# Side-chain swaps in a nanobody against a CENP-V/GFA protein

The target is a CENP-V/GFA domain-containing protein from Pseudomonadota: MLKGACLCGAVAWTLRDVPDSATACNCTACRRYGALWAYGHENEDISITGETEPYIRGEGLSFNFCKTCGCVAFWRGLQVNQEGRRRMAVNLRLTEPGPISSLPIDHFDGLEKWEDLPRDGRCIQDIWF

The starting binder is a 122-residue nanobody: QVQLQESGGGLVQAGGSLRLSCAASGNIDSDDLMGWYRQAPGKEREFVAGIFWVGYAKYADSVKGRFTISRDNAKNTVYLQMNSLKPEDTAVYYCAVRDIFRFGRRGRKSYWGQGTQVTVSS

Modelled complex:
Amino acid sequence: MLKGACLCGAVAWTLRDVPDSATACNCTACRRYGALWAYGHENEDISITGETEPYIRGEGLSFNFCKTCGCVAFWRGLQVNQEGRRRMAVNLRLTEPGPISSLPIDHFDGLEKWEDLPRDGRCIQDIWF
Amino acid sequence: QVQLQESGGGLVQAGGSLRLSCAASGNIDSDDLMGWYRQAPGKEREFVAGIFWVGYAKYADSVKGRFTISRDNAKNTVYLQMNSLKPEDTAVYYCAVRDIFRFGRRGRKSYWGQGTQVTVSS
Repeated sequence: MLKGACLCGAVAWTLRDVPDSATACNCTACRRYGALWAYGHENEDISITGETEPYIRGEGLSFNFCKTCGCVAFWRGLQVNQEGRRRMAVNLRLTEPGPISSLPIDHFDGLEKWEDLPRDGRCIQDIWF
Repeated sequence: QVQLQESGGGLVQAGGSLRLSCAASGNIDSDDLMGWYRQAPGKEREFVAGIFWVGYAKYADSVKGRFTISRDNAKNTVYLQMNSLKPEDTAVYYCAVRDIFRFGRRGRKSYWGQGTQVTVSS
């Protein structure tokens, strides 16, 4: 189980399993937030505590941040899928660095190609710490 | 295992329209993106449009306003309506089903069709 919290502690998340990689997306929103994503479903892999403010700029998802300290804690799908499950991702920047420092990075081109760019052999520690 | 069958390609005059279809068979995760990529001779494959089961669609900037993607969930089929076609739209169009969200698993799964040729003459 992996845990993350915003800077002030008011918003927290849990992720059932440590992921095998982190996603860095280059789209206009994700690059500005500087987020590292790990994916799951609401109330299965991921649980949230604390109150957030949603920012919605499209039809697919909301970016949810702490009103007090401004941390972007997760994104949340605006609709459920065919099985009634809701897509989410937690921002790995909100966890302690130790558990994630060796994870490889998937560089997702969400801006143009909508696919992974080749991995460059570096892990989170090499680029973000 | 997923199999993808494209149809609807062909030759059309500039300004014309085509409608592509892609029927998918096998087990498709409703969190997967279904969509279209294209590749012109001598160029890298590029994203055209994609749609999720929930109806959320994404478009490449070069096709916004001209192309519309839609999905029939009962048939696991996606459609690409291509209007106001230009010679630069000439390419092989590939249907894809892609796990762009890595729900707890290694690697992203991608399934690709064989492609259908679209040729836009000036």

The nanobody sits on target strands bearing Y39, W75, R87, F108 and W114, and reaches loops around E59 and Q82. Numbering runs sequentially along each chain, without an antibody scheme. All structures and binding effects here are computed predictions, and none has been measured. Each round modifies the best design so far, and every swap is in the binder.

## Round 1: I100->D, F103->G, R105->A

In CDR3, I100 rests on target F108 and W114, F103 on target Y39, G40, H41 and R87, and R105 grazes target D20. What follows from changing all three?

Computed binding goes down sharply. The pose shifts, D100 pairs with target R87, and G103 and A105 make only glancing contact. The new salt bridge probably cannot repay the lost hydrophobic packing.

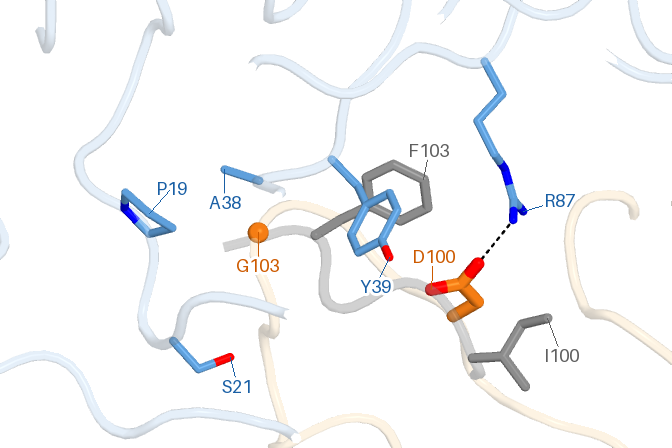
F103->G and I100->D near target Y39 and R87, with old side chains gray, new ones orange and target residues blue. Throughout, dashed lines are the polar contacts of just the one model drawn; only those that persist from model to model count as bonds in the text.

## Round 2: I100->P

Can proline stand in for I100 against target F108 and W114?

Predicted affinity is much lower. P100 reaches only F108, and two salt bridges elsewhere disappear. Proline may both cover less surface and constrain the loop.

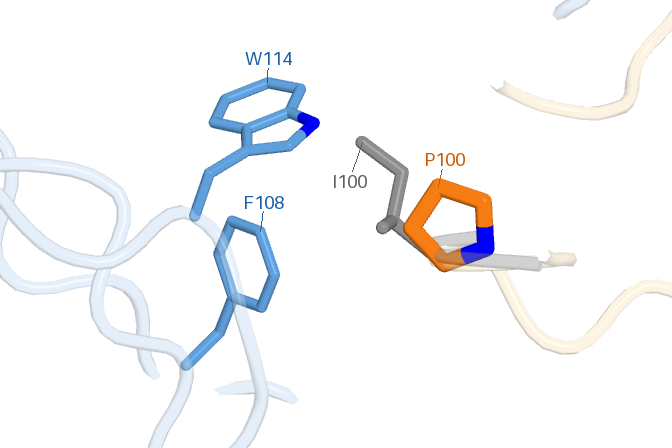
I100->P beside target F108 and W114.

## Round 3: F103->H

How does a polar ring fare where F103 lies on target Y39, G40, H41 and R87?

Predicted affinity is about the same, and the swap is not kept. H103 hydrogen-bonds to the target's Y39 backbone, and binder F101's backbone bonds to target R87, perhaps offsetting the lost packing.

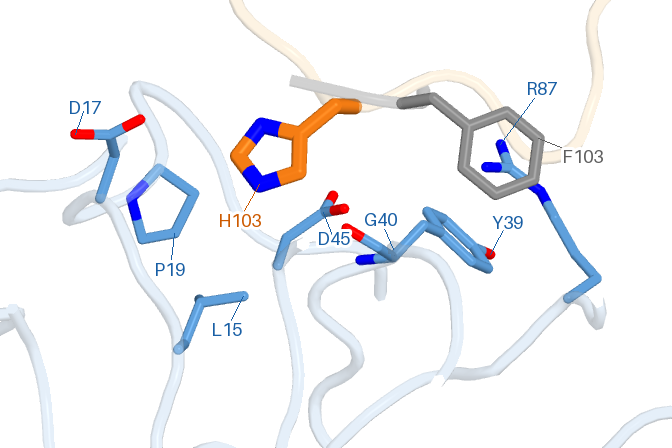
F103->H near target Y39, G40 and R87.

## Round 4: D31->G, Y56->P, F103->T

CDR1's D31 hydrogen-bonds to target H41 and N81, CDR2's Y56 lies against target E59 and G60, and F103 covers the target's Y39 patch. What do smaller residues do?

Computed binding goes down steeply. The pose moves, and none of the replacements holds a steady contact. Stripping three contact points together is the likely cause.

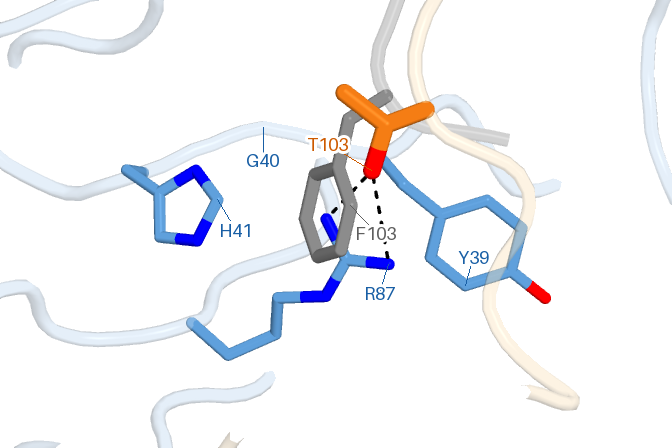
F103->T near target Y39, H41 and R87.

## Round 5: K58->R, R98->V, R108->N

CDR2's K58 leans on target W114. In CDR3, R98 bonds to the target's W114 backbone and E115, while R108 pairs with target D116. How does this trio fare?

Computed binding goes up, making this the best design so far. R58 stays on W114, while V98 and N108 have no steady partners. Binder R102 is no longer close to the like-charged target R119, which may help, but the contacts do not clearly explain the gain.

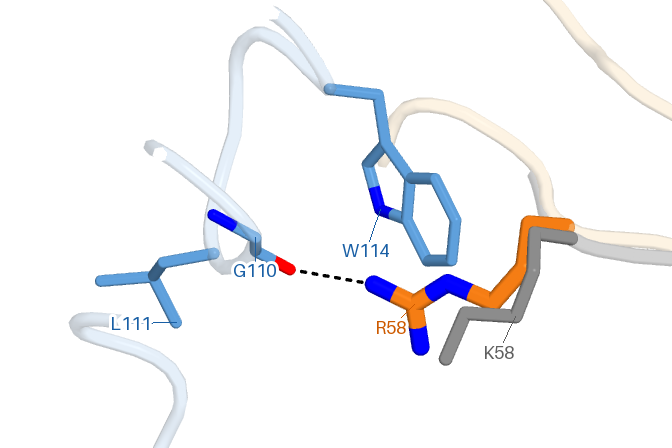
K58->R beside target G110, L111 and W114.

## Round 6: R106->S

CDR3's R106 now forms a salt bridge with target D20, though it also lies near target R119. What does serine change?

Predicted affinity is lower. S106 has no steady contact, and binder L33 leaves target W114. The attraction to D20 may have outweighed the nearby repulsion.

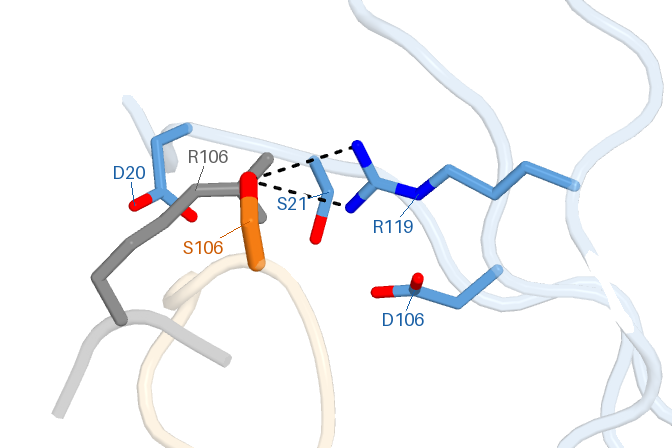
R106->S near target D20 and R119.

## Round 7: S30->D, F103->H, N108->R

CDR1's S30 hydrogen-bonds to target Q82 and E83, F103 covers the target's Y39 patch, and N108 is unengaged. Where does this combination lead?

Computed binding goes down a long way. D30 holds Q82 but not E83, H103 only brushes Y39, and R108 finds no partner. An acid near E83 may be unwelcome, though its effect is not isolated.

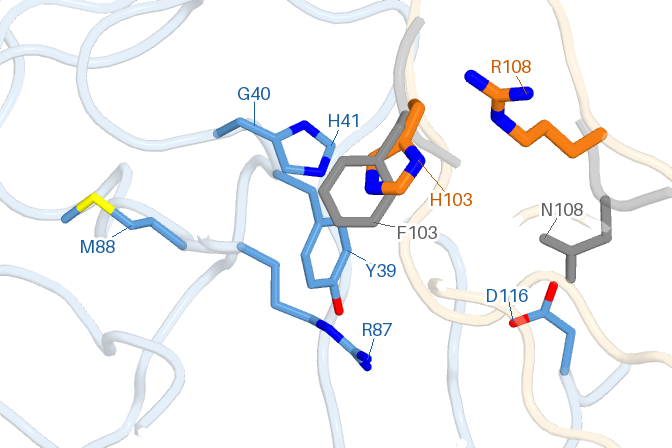
F103->H and N108->R with target Y39, R87 and D116.

## Round 8: S30->T, D31->T, L33->F

In CDR1, S30 bonds to target Q82 and E83, D31 to target H41 and N81, and L33 touches target W114. How does the reworked loop do?

Predicted affinity is far lower. F33 keeps W114, but neither threonine makes steady contact, so lost hydrogen bonds plausibly contribute.

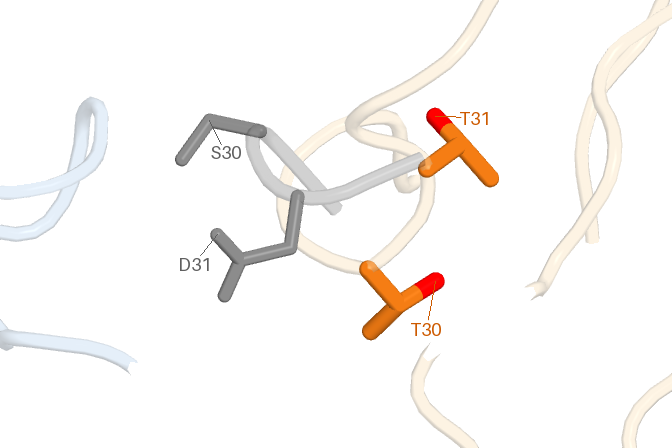
D31->T and S30->T, with no target residue close enough to draw.

## Round 9: V98->F

V98 has no steady target contact. What happens with a large ring there?

Computed binding goes down markedly. F98 meets target E115, but the pose shifts: binder I100 leaves target W114, and binder S30 and W53 stop packing against target Q82. In this setting, the added bulk seems to displace useful contacts.

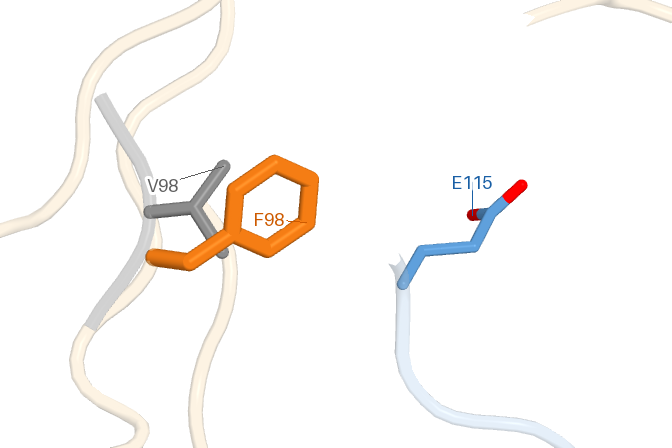
V98->F beside target E115.

## Round 10: D31->G, F101->I, F103->M

D31 bonds to target H41 and N81. CDR3's F101 nestles against target Y39, W75 and R87, with F103 also on Y39 and R87. Can glycine and two nonaromatic side chains serve?

Predicted affinity is much lower, and the complex cannot be modelled with confidence. Losing both rings may matter, but there are no reliable contacts to check.

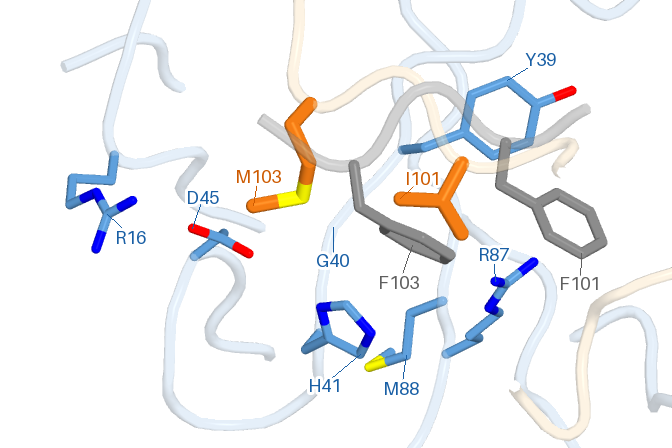
F103->M and F101->I near target Y39, H41 and R87.

## Round 11: W53->Q, F101->V, N108->Y

CDR2's W53 lies on target N81 and Q82, F101 on target Y39, W75 and R87, and N108 is free. What comes of replacing two rings and adding another?

Computed binding goes down heavily. Q53 hydrogen-bonds to Q82 and Y108 touches target D116, but V101 has no steady contact. Valine is probably too short to fill phenylalanine's place.

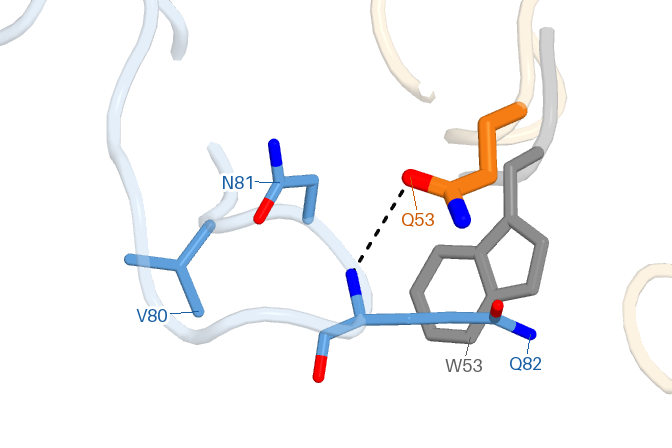
W53->Q beside target V80, N81 and Q82.

## Round 12: Y56->N, I100->Q, R102->V

Y56 touches target E59 and G60, I100 touches target F108 and W114, and CDR3's R102 bonds to target T23, D106 and D116. What if their polarities are rearranged?

Predicted affinity is far lower, with no trustworthy model of the complex. The swaps remove both hydrophobic surface and a charge suited to two target acids, and either could matter.

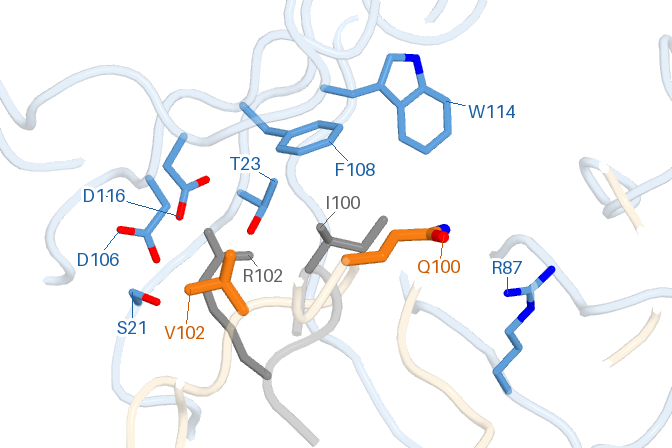
R102->V and I100->Q, overlaid on the earlier pose, near target D106, F108, W114 and D116.

## Round 13: L33->I, V54->R, Y56->G

L33 contacts target W114, CDR2's V54 contacts target Q79, and Y56 contacts target E59 and G60. How are these swaps received?

Computed binding goes down substantially. I33 and R54 keep the old partners, while G56 offers E59 only a backbone hydrogen bond. CDR1 trades several hydrogen bonds for salt bridges to target R87, apparently too little to cover those losses and the missing tyrosine.

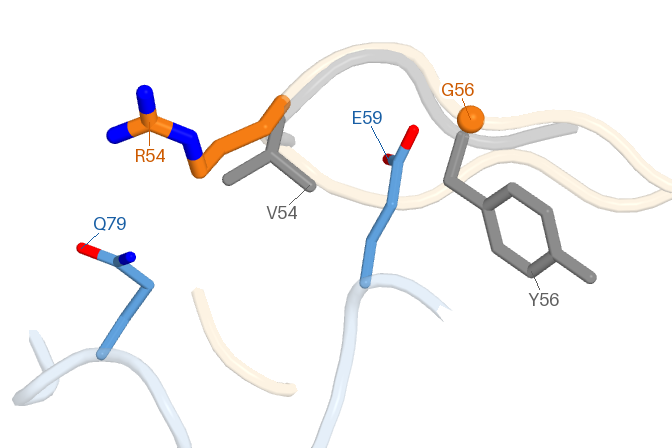
V54->R and Y56->G near target E59 and Q79.

## Round 14: L33->F, F101->V, F103->E

L33 sits on target W114, while F101 and F103 share target Y39 and R87. What happens when this set puts an acid near that arginine?

Predicted affinity is much lower. E103 pairs with target R85 and R87, and F33 keeps W114, but V101 misses target W75. Charge pairing again seems a poor substitute for packing.

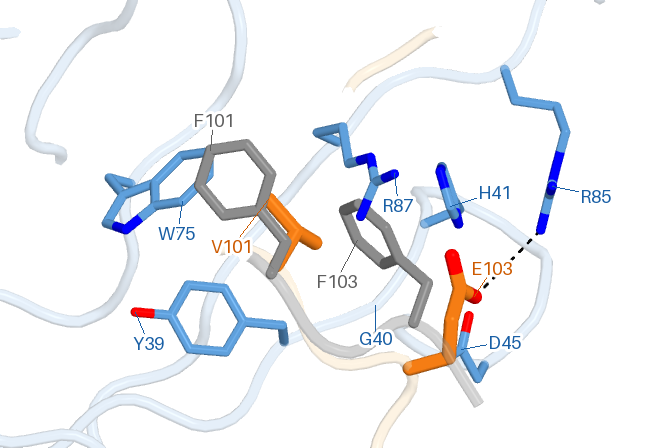
F103->E and F101->V near target Y39, W75, R85 and R87.

## Round 15: L33->V, I100->V, F103->Y

L33 and I100 both touch target W114, and F103 spans target Y39 to H41 plus R87. What do conservative swaps bring?

Computed binding goes down sharply. V33 keeps W114, V100 touches only target F108, and Y103 loses R87. Binder S30 also slips off target Q82, so several small losses may add up.

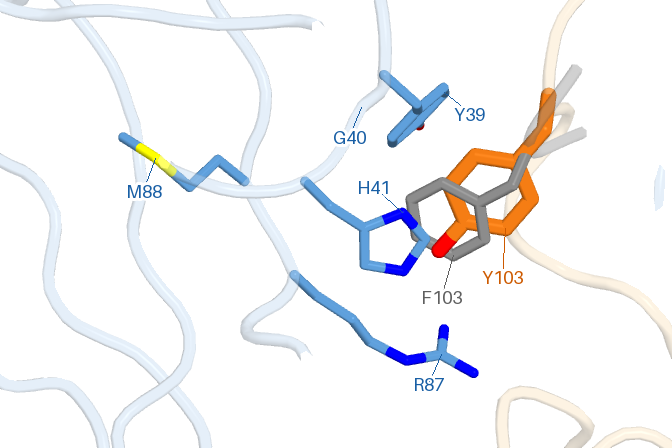
F103->Y beside target Y39, H41 and R87.

## Round 16: V98->F, F103->H, N108->R

V98 and N108 lack steady partners, and F103 covers the target's Y39 patch. How do three previously seen swaps behave together?

Predicted affinity is higher, and this becomes the best design so far. In a shifted pose, F98 meets target E115, while H103 fits against target P19, A38 and Y39 and hydrogen-bonds to S21 and the Y39 backbone. R108 bonds to target T23, D106 and D116.

The swaps appear interdependent, since V98->F alone was unfavorable, as were the other two alongside S30->D. F98 may encourage a pose in which H103 and R108 find partners.

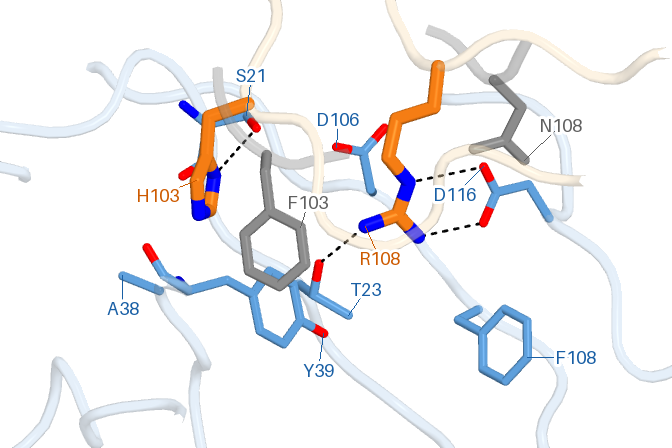
F103->H and N108->R near target S21, T23, Y39, D106 and D116.

## Round 17: R58->H, F98->V, I100->G

R58 touches target W114 and bonds to the target's G110 backbone, F98 meets target E115, and I100 meets target F108. What does shrinking all three do?

Computed binding goes down by a wide margin. H58 keeps only W114, and V98 and G100 lack steady contacts. The pose shifts and binder W53 leaves target W75, suggesting that the larger side chains together supported the previous arrangement.

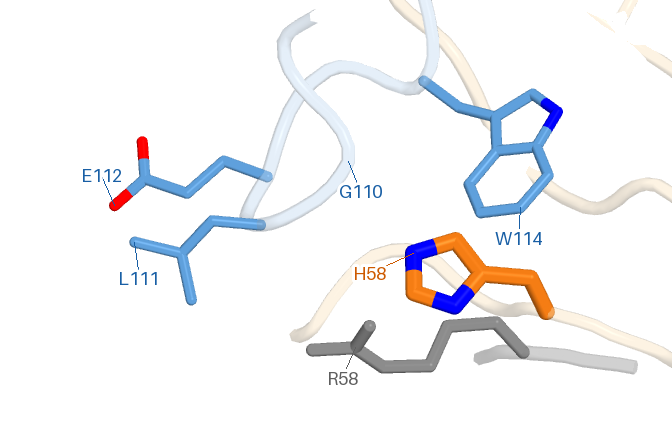
R58->H beside target G110 and W114.

## Round 18: F52->I

CDR2's F52 rests on target W114. How does a branched aliphatic side chain compare?

Computed binding goes up, and the swap is kept. I52 still touches W114, and framework Y37 gains a hydrogen bond to the target's K113 backbone, although CDR1 loses two hydrogen bonds. Isoleucine may fit more snugly, but the contacts leave the reason uncertain.

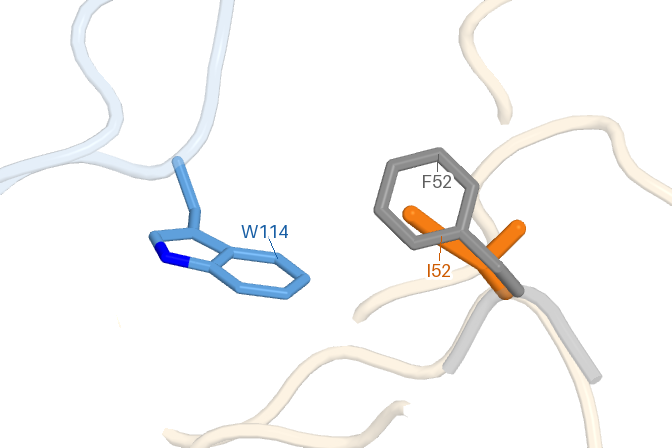
F52->I beside target W114.

## What this target wants

The round 18 design is the best overall: QVQLQESGGGLVQAGGSLRLSCAASGNIDSDDLMGWYRQAPGKEREFVAGIIWVGYARYADSVKGRFTISRDNAKNTVYLQMNSLKPEDTAVYYCAVFDIFRHGRRGRKSYWGQGTQVTVSS

It differs from the start by F52->I, K58->R, R98->F and F103->H. Its predicted affinity is far higher, and its interface is modelled with confidence.

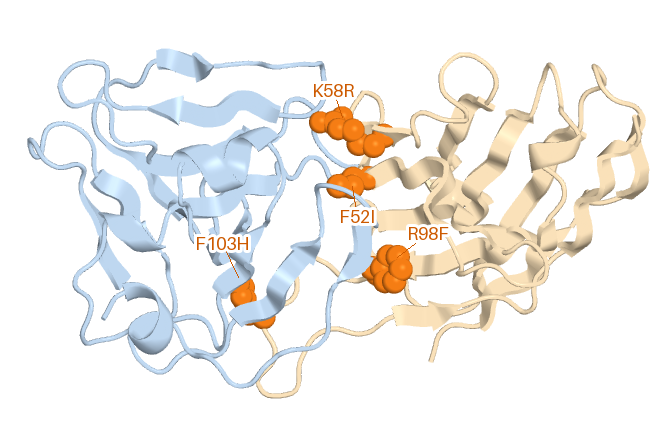
The final complex, with the target pale blue, the binder pale orange and changed side chains as orange spheres.

The predictions favor hydrophobic cover for target F108 and W114, supplied by binder L33, F47, I52, Y56 and I100, with R58 alongside. They also favor aromatic rings at binder positions 53 and 101, against target W75 and R87, with F101 reaching Y39. Polar partners complete the modelled interface: binder D31 for target R87, H103 for target S21 and the Y39 backbone, and R108 for target D106 and D116. F98, H103 and R108 are best treated as a set.

The predictions disfavor proline at binder position 100, serine at 106, and trading packing for salt bridges to target R87. Every design that shrinks binder Y56, I100 or F101 has lower predicted affinity, although most carry other swaps that may share the blame.